# Stepwise edits to a minibinder against FabG

The target is the 3-oxoacyl-[acyl-carrier-protein] reductase FabG from Alphaproteobacteria.

Target sequence: MCSTVPPIVPDLLFRTDIGSIPETIAALTAPPMLMTAAVLASMRDQRSGVIINVASDAGKTATPGESIIGAAMAAIIMFSRTVAMEAKRDGIRVNVLTPSLIAGTETSARVLKEGFSAKLFAKAASMASLGVADPADLAALAVFLASPAARRLTGQAISVNGGISAA

Starting binder sequence: GSDLFPFLPDFLDDKKTISLEELRKIIEKFFEFVASSSSFFDFSDNNFGVTLVFFRPDDDDDDDSVKGLSLSRSGKPFDFFR

Predicted structure:
């Protein structure tokens, strides 16, 4: 049976379809939780491993339009933090990337033209005084976290957002 | 079972040693793909469920590489490497 992710569109809570909330939470949280659980046995056997889950700044900073999304992102962050504390004795590190706006795609330009998402994008871009992060910026942190140079880092949720937030 | 984790077999098939320099390019392409396939510019949209998984190489002397890269996105197997 193939499962599909329902459309997840930011909006103020009072405009949100109440019936969609449980499915949205499950669609956002279950994949990283299941993947993490699925790889732990192998990592424990070899006493090593690095897991990087991706959440977003909405899980750390109150972001209008993302009440449901932010709740799911916060769940990924706390889940990752807890697994990091459980797994460290087995040589396993677990960290989280919490990006915000990501620059440099045609999708970025199109979203500015539509609705509530366009307002969120414009606001976030105006707050990124160090520049809106691009995919290379996120990749650089992920590689560092995966490398031996990060051997003392676990349980952390780190934003790469050009200064949009400091959470 | 393996039916509950459809991307787990892909992970096992993708176990190879990758230099950190190659890893950076792969992850950059992955984030470019995620960002370009989203209808919203941050990862709070319909492309969540991303997990990056790395194993150490069997040879503990190799600090410049990783083994066992798995990239997944919510609801669908993600296969940059197959």
């Amino acid at each position: 049976m193939c499962s599909t992710v329902p459309p997840i569109v930011p909006d103020l809570l009072f405009r949100t379809d109440i019936g969609s909330i449980p499915e949205t939470i499950a669609a956002l949280t279950a994949p990283p939780m299941l993947m993490t659980a699925a790889v732990l046995a192998s990592m424990r056997d070899q006493r090593s491993g690095v897991i990087i889950n991706v959440a977003s700044d909405a899980g750390k900073t109150a972001t209008p339009g993302e009440s449901i999304i932010g709740a799911a992102m916060a769940a990924i962050i706390m889940f990752s933090r807890t697994v990091a504390m459980e797994a460290k004795r087995d040589g396993i590190r677990v960290n989280v990337l919490t990006p915000s706006l990501i620059a440099g795609t045609e999708t970025s330009a199109r979203v500015l033209k539509e609705g509530f998402s366009a307002k969120l994008f414009a606001k976030a871009a105006s707050m990124a005084s160090l520049g809106v992060a691009d995919p290379a910026d996120l990749a650089a942190l992920a590689v560092f976290l995966a490398s031996p140079a990060a051997r003392r880092l676990t349980g952390q949720a780190i934003s790469v957002n050009g200064g949009i937030s400091a959470a | 079972g393996s039916d509950l984790f459809p991307f787990l077999p892909d992970f096992l098939d993708d176990k190879k040693t990758i230099s950190l320099e190659e890893l950076r390019k792969i992850i950059e392409k992955f984030f470019e793909f995620v960002a370009s396939s989203s209808s919203f510019f941050d990862f709070s949209d319909n492309n969540f469920g991303v997990t990056l998984v790395f194993f150490r190489p069997d040879d503990d002397d190799d600090d410049d590489s990783v083994k066992g890269l798995s990239l997944s996105r919510s609801g669908k197997p993600f296969d940059f490497f197959r």

All structures and effects on binding described here are computed, not measured.

## Step 1

Binder Phe31, which contacts target Val54, Leu97, Pro135 and Leu138, changes to Tyr, and Glu32, against target Pro135, changes to Lys. Predicted binding is weaker, and the starting design remains the baseline. The variant cannot be placed reliably. Burying a hydroxyl among nonpolar residues may be costly, although the charge reversal could also contribute.

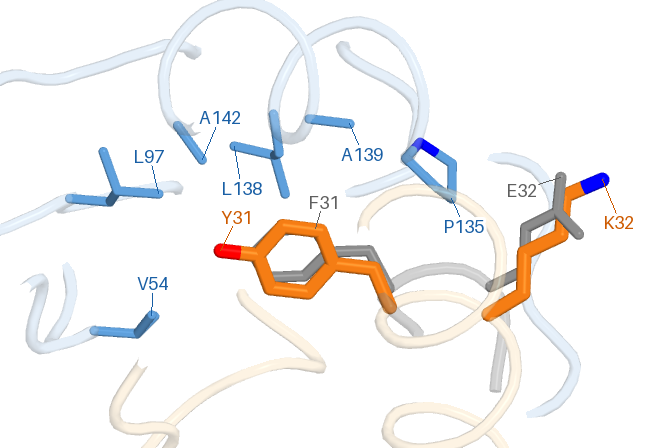
Phe31 to Tyr and Glu32 to Lys near target Leu97, Pro135 and Leu138, with old side chains gray, new ones orange and target residues blue. In every panel, a dashed line is a polar contact in that particular model; the text follows the consensus of the predictions, so the two can differ.

## Step 2

The binder's loop receives Arg56 to Pro and Asp63 to Pro. Arg56 grazes target Gln46 and Ser48, while Asp63 rests against target Pro148. The modelled interface improves, and both edits enter the baseline. Pro56 settles against target Ser48, Pro63 only brushes target Pro148, and binder Phe40 gains target Leu101. Either proline may help by restricting a flexible loop.

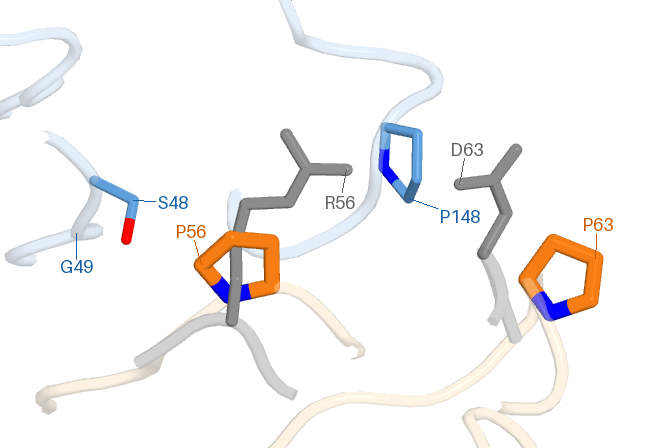
Arg56 to Pro and Asp63 to Pro, with target Ser48, Gly49 and Pro148.

## Step 3

The edits are Arg24 to Val, Leu52 to Tyr and Val53 to Glu. Binder Arg24 touches target Val143. On the binder's first strand, Leu52 contacts and shares a backbone hydrogen bond with target Ile52, and Val53 meets target Val39 and Met43. The variant is a far poorer predicted binder, with no dependable placement. A charge against nonpolar residues and crowding of the paired strands are both plausible causes.

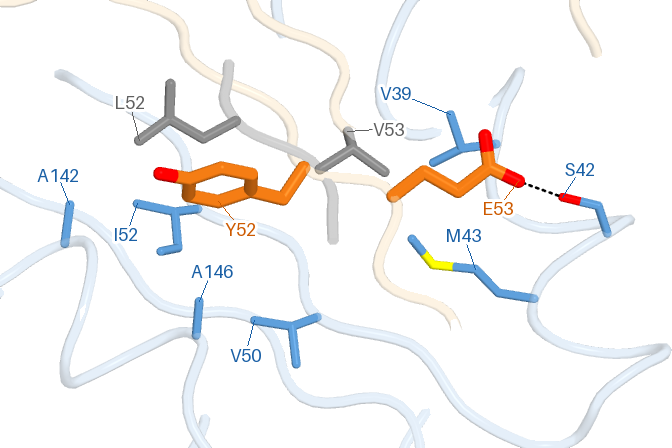
Val53 to Glu and Leu52 to Tyr, with target Val39, Met43 and Ile52.

## Step 4

This step combines Phe5 to Ile, Arg24 to Ile and Glu32 to Asp, at positions touching target Leu34, Val143 and Pro135, respectively. The combination is expected to hurt. Those contacts persist and Ile24 adds target Ala139, so the contacts do not explain the decline.

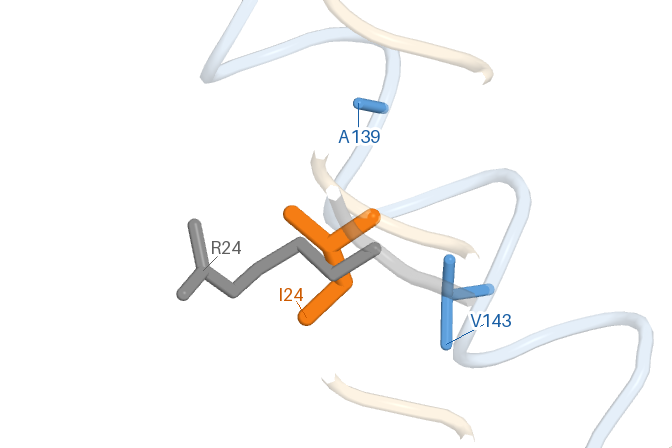
Arg24 to Ile beside target Ala139 and Val143.

## Step 5

Binder Phe31, set among target Val54, Leu97, Pro135 and Leu138, changes to Val, as does Gly75, which skims target Pro31. The modelled interface deteriorates. Val31 keeps only target Pro135 and Leu138, and Val75 has no lasting partner. Binder Leu8 and Phe40 lose target Ala38 and Leu101. Valine is probably too short to replace the ring, though its effect is not isolated.

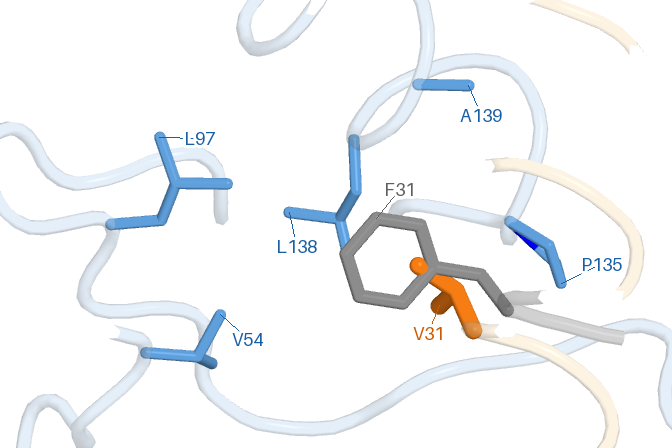
Phe31 to Val among target Val54, Leu97, Pro135 and Leu138.

## Step 6

Ile27 to Tyr accompanies Ser74 to Leu. Ile27, in the binder's first helix, lies over target Ala139 and Ala142, and Ser74 lightly touches target Pro31. Predicted binding is much weaker, and no reliable arrangement emerges. The small alanines presumably let the helices approach closely, leaving little room for tyrosine, but Leu74 may share the blame.

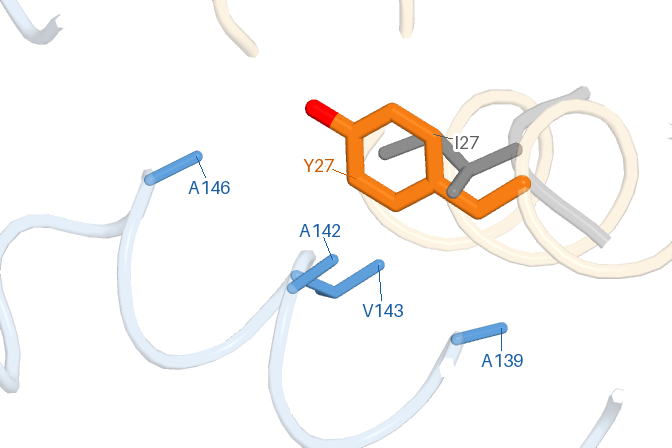
Ile27 to Tyr facing target Ala139, Ala142 and Val143.

## Step 7

Binder Leu23, against target Val143, changes to Phe, and Ser39, just reaching target Val111, changes to Arg. The result is inferior by the score. Phe23 adds target Ala146 and Arg39 meets target Leu101, but the binder shifts: its Leu8, Leu20 and Ile27 lose target Ala38, Ser147 and Ala142, respectively. The larger side chains seem to gain contacts at the expense of the existing fit.

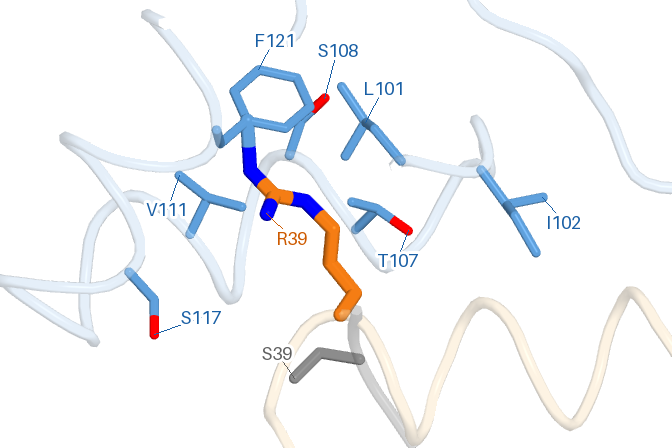
Ser39 to Arg near target Leu101, Thr107 and Val111.

## Step 8

The edits are Glu28 to Thr, at a helix position touching target Pro135 and Ala136, and Asn47 to Leu, at a loop position without a regular partner. Predicted binding is stronger, making this the baseline. Thr28 keeps target Ala136, while Leu47 brushes target Val54, Pro99, Ile102 and Leu138. The binder moves, its Phe31 trading target Val54 for Ala139 and its Phe55 and Pro57 gaining target Gly49 and Pro148. Leucine may suit these nonpolar surroundings better than asparagine, but neither edit is tested alone.

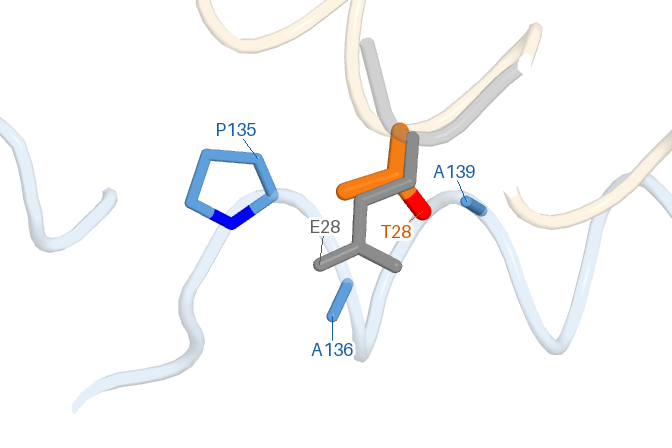
Glu28 to Thr beside target Pro135, Ala136 and Ala139.

## Step 9

Phe31 to Leu, Asp42 to Asn and Phe48 to Leu come together. Phe31 contacts target Leu97, Pro135, Leu138 and Ala139, Asp42 sits by the like-charged target Glu66, and Phe48 meets target Leu28 and Met73. This design is a poorer predicted binder. Asn42 hydrogen-bonds to target Glu66 and Leu48 keeps its partners, but Leu31 retains only target Leu138. Lost aromatic bulk probably outweighs any relief of repulsion.

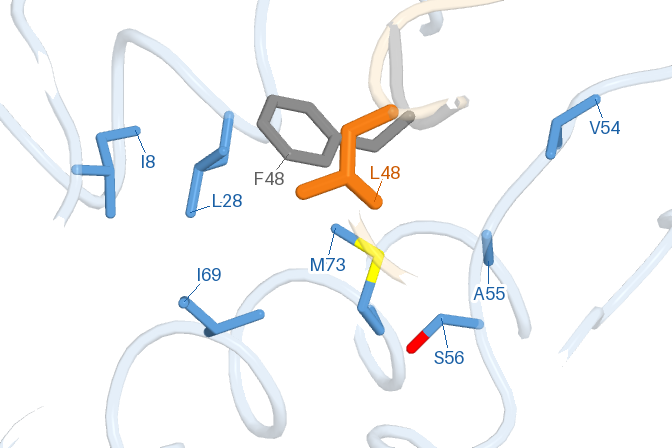
Phe48 to Leu near target Leu28, Ile69 and Met73.

## Step 10

Binder Phe5, lying on target Leu34, Met35 and Ala38, changes to Tyr, and Ser38, marginally touching target Thr107, changes to Asn. Predicted binding is about the same, and the baseline stands. Tyr5 hydrogen-bonds to the backbone of target Met35 but loses Ala38, and Asn38 has no persistent contact. These differences may cancel or simply matter little.

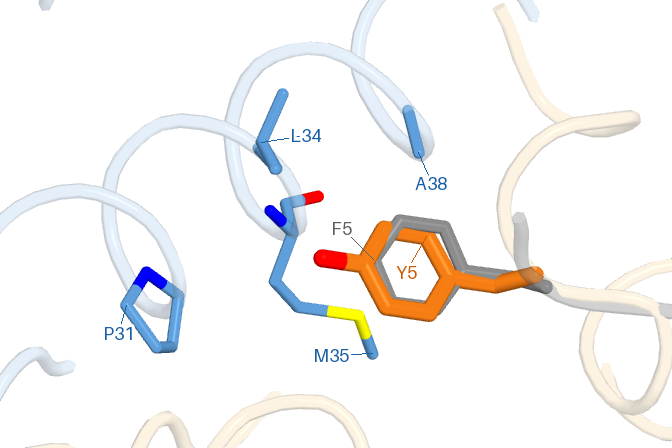
Phe5 to Tyr beside target Leu34, Met35 and Ala38.

## Step 11

The edits are Thr28 to Glu and Phe43 to His, at positions touching target Ala136 and Phe121, respectively. The variant is level by the score and is not kept. Glu28 regains target Pro135, and His43 hydrogen-bonds to target Glu66. Unless the histidine compensates, this suggests that Thr28 is not essential to the gain in step 8.

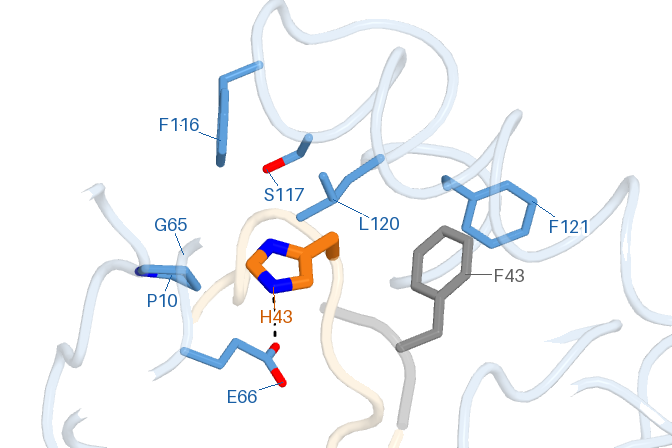
Phe43 to His near target Glu66 and Phe121, with the old binder overlaid on the new pose.

## Step 12

The binder's first helix receives Leu20 to Tyr and Leu23 to Arg. Both leucines contact target Val143, and Leu20 also meets target Ser147. The edits are expected to hurt greatly, and the binder's position becomes uncertain. Larger, more polar side chains likely disrupt the hydrophobic cover over the valine.

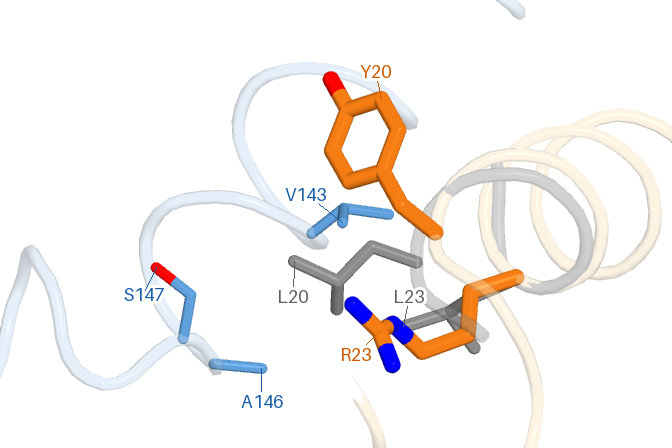
Leu20 to Tyr and Leu23 to Arg, with target Val143, Ala146 and Ser147.

## Step 13

Binder Phe43, against target Phe121, changes to Tyr, and Ser70, grazing target Met35, changes to Gly. The modelled interface fares about equally, so neither edit is retained. Neither new residue holds a target contact, suggesting that the original contacts contribute little.

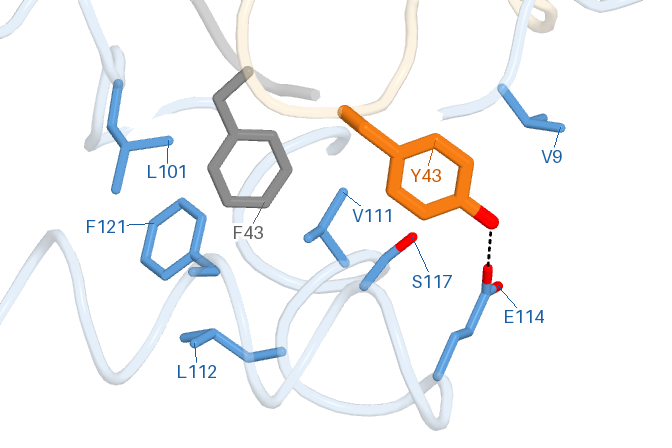
Phe43 to Tyr near target Val111, Ser117 and Phe121.

## Step 14

Phe5 to Glu is paired with Asp45 to Gly. Phe5 touches target Leu34, Met35 and Ala38, whereas Asp45 has no consistent partner. Predicted binding hardly changes, leaving the baseline in place. Glu5 gives up those contacts, and Gly45 skims target Ile102 and Thr105. The ring at binder position 5 therefore appears dispensable.

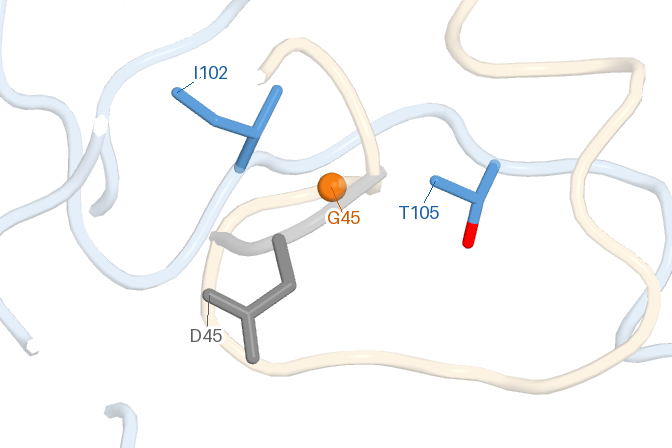
Asp45 to Gly near target Ile102 and Thr105, with the old binder superposed on the new pose.

## Step 15

The edits are Leu52 to Asp, Phe54 to Trp and Lys76 to Arg. Binder Leu52 and Phe54 form backbone hydrogen bonds with target Ile52 and Val50 and together cover those residues and target Ala146. Lys76 has no regular contact. The variant is far inferior by the score and lacks a trustworthy placement. Aspartate favors neither strands nor burial, and tryptophan may be too large, so either could upset the pairing.

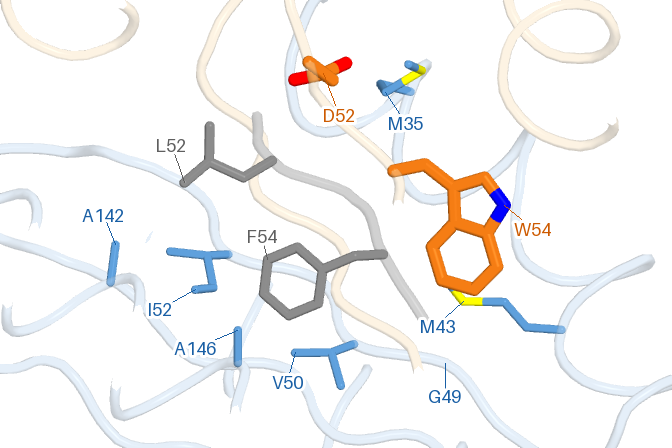
Phe54 to Trp and Leu52 to Asp near target Val50, Ile52 and Ala146, with the variant overlaid on the earlier design's pose.

## Step 16

This step combines Leu23 to Val, Leu47 to Ile and Val50 to Phe. Binder Leu23 contacts target Val143, Leu47 brushes the patch around target Pro99, and binder Val50 pairs with target Val54. The modelled interface deteriorates. Ile47 rests on target Pro99 and Ile102 and Phe50 keeps the backbone bond, but the binder shifts and Val23 scarcely reaches target Val143. Shortening the helix residue or enlarging the strand residue may be responsible.

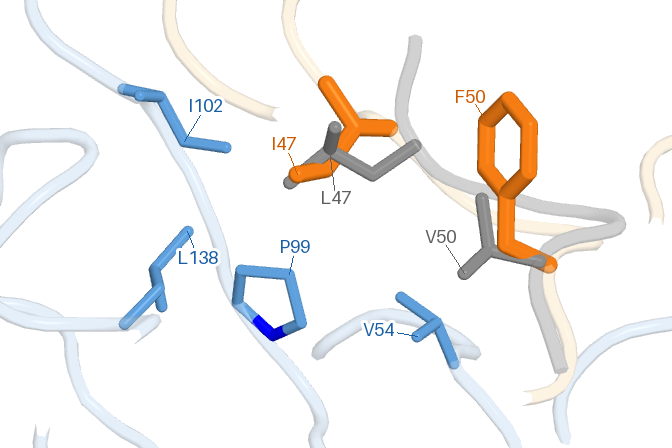
Leu47 to Ile and Val50 to Phe, with target Val54, Pro99, Ile102 and Leu138.

## Step 17

The edits are Gly49 to Asn, Phe55 to Tyr and Pro77 to Val. Binder Gly49 grazes target Pro31, Pro32 and Val54; Phe55 contacts target Met43, Gln46, Ser48 and Gly49; Pro77 has no lasting partner. The variant is a better predicted binder and becomes the baseline. Asn49 meets target Pro31 and hydrogen-bonds to the backbone of target Ala27, Tyr55 keeps only target Met43, and Val77 reaches target Met35. Binder Phe48 also gains target Ile69. The new bond and nonpolar contacts may both help, but their shares are unresolved.

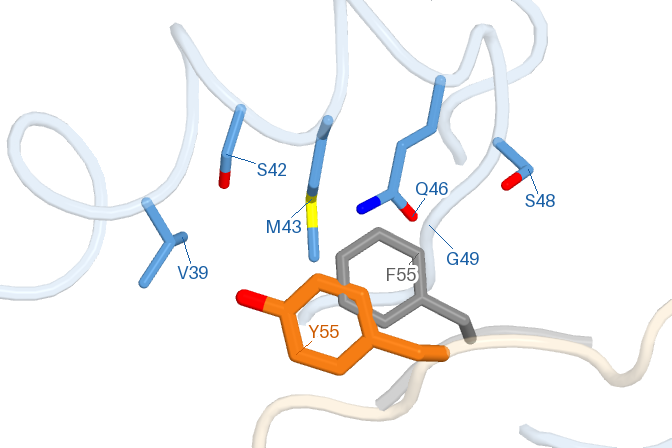
Phe55 to Tyr near target Met43, Gln46, Ser48 and Gly49.

## Final design and target preferences

The best design comes from step 17 and also carries the edits of steps 2 and 8. Its interface is confidently modelled, and predicted binding is far stronger than at the start.

Final binder sequence: GSDLFPFLPDFLDDKKTISLEELRKIITKFFEFVASSSSFFDFSDNLFNVTLVFYPPDDDDDPDSVKGLSLSRSGKVFDFFR

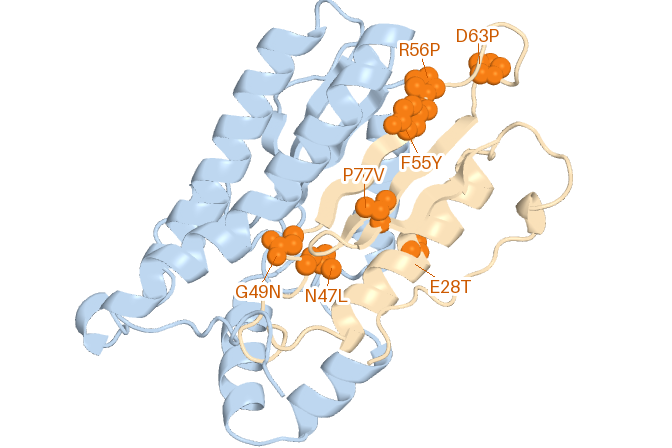
The final complex, with the target pale blue, the binder pale orange and side chains that differ from the start as orange spheres.

The predictions favor a binder that presents a nonpolar helix face beside a paired strand, although grouped edits make each positional preference an inference. On the helix, they favor Leu20 and Leu23 against target Val143, Ile27 over target Ala139 and Ala142, and Phe31 by target Pro135 and Leu138. On the strand, binder Val50, Leu52 and Phe54 make backbone hydrogen bonds to target Val54, Ile52 and Val50, while binder Val53 covers target Val39 and Met43.

Around this core, the favored binder has prolines at 56 and 63, nonpolar residues at 47, 48 and 77, and a hydrogen-bonding side chain at 49. Its positions 5 and 43 appear tolerant. The predictions argue against charges in the nonpolar core, larger rings along the helix face or at strand positions 50, 52 and 54, and smaller or more polar replacements for binder Phe31.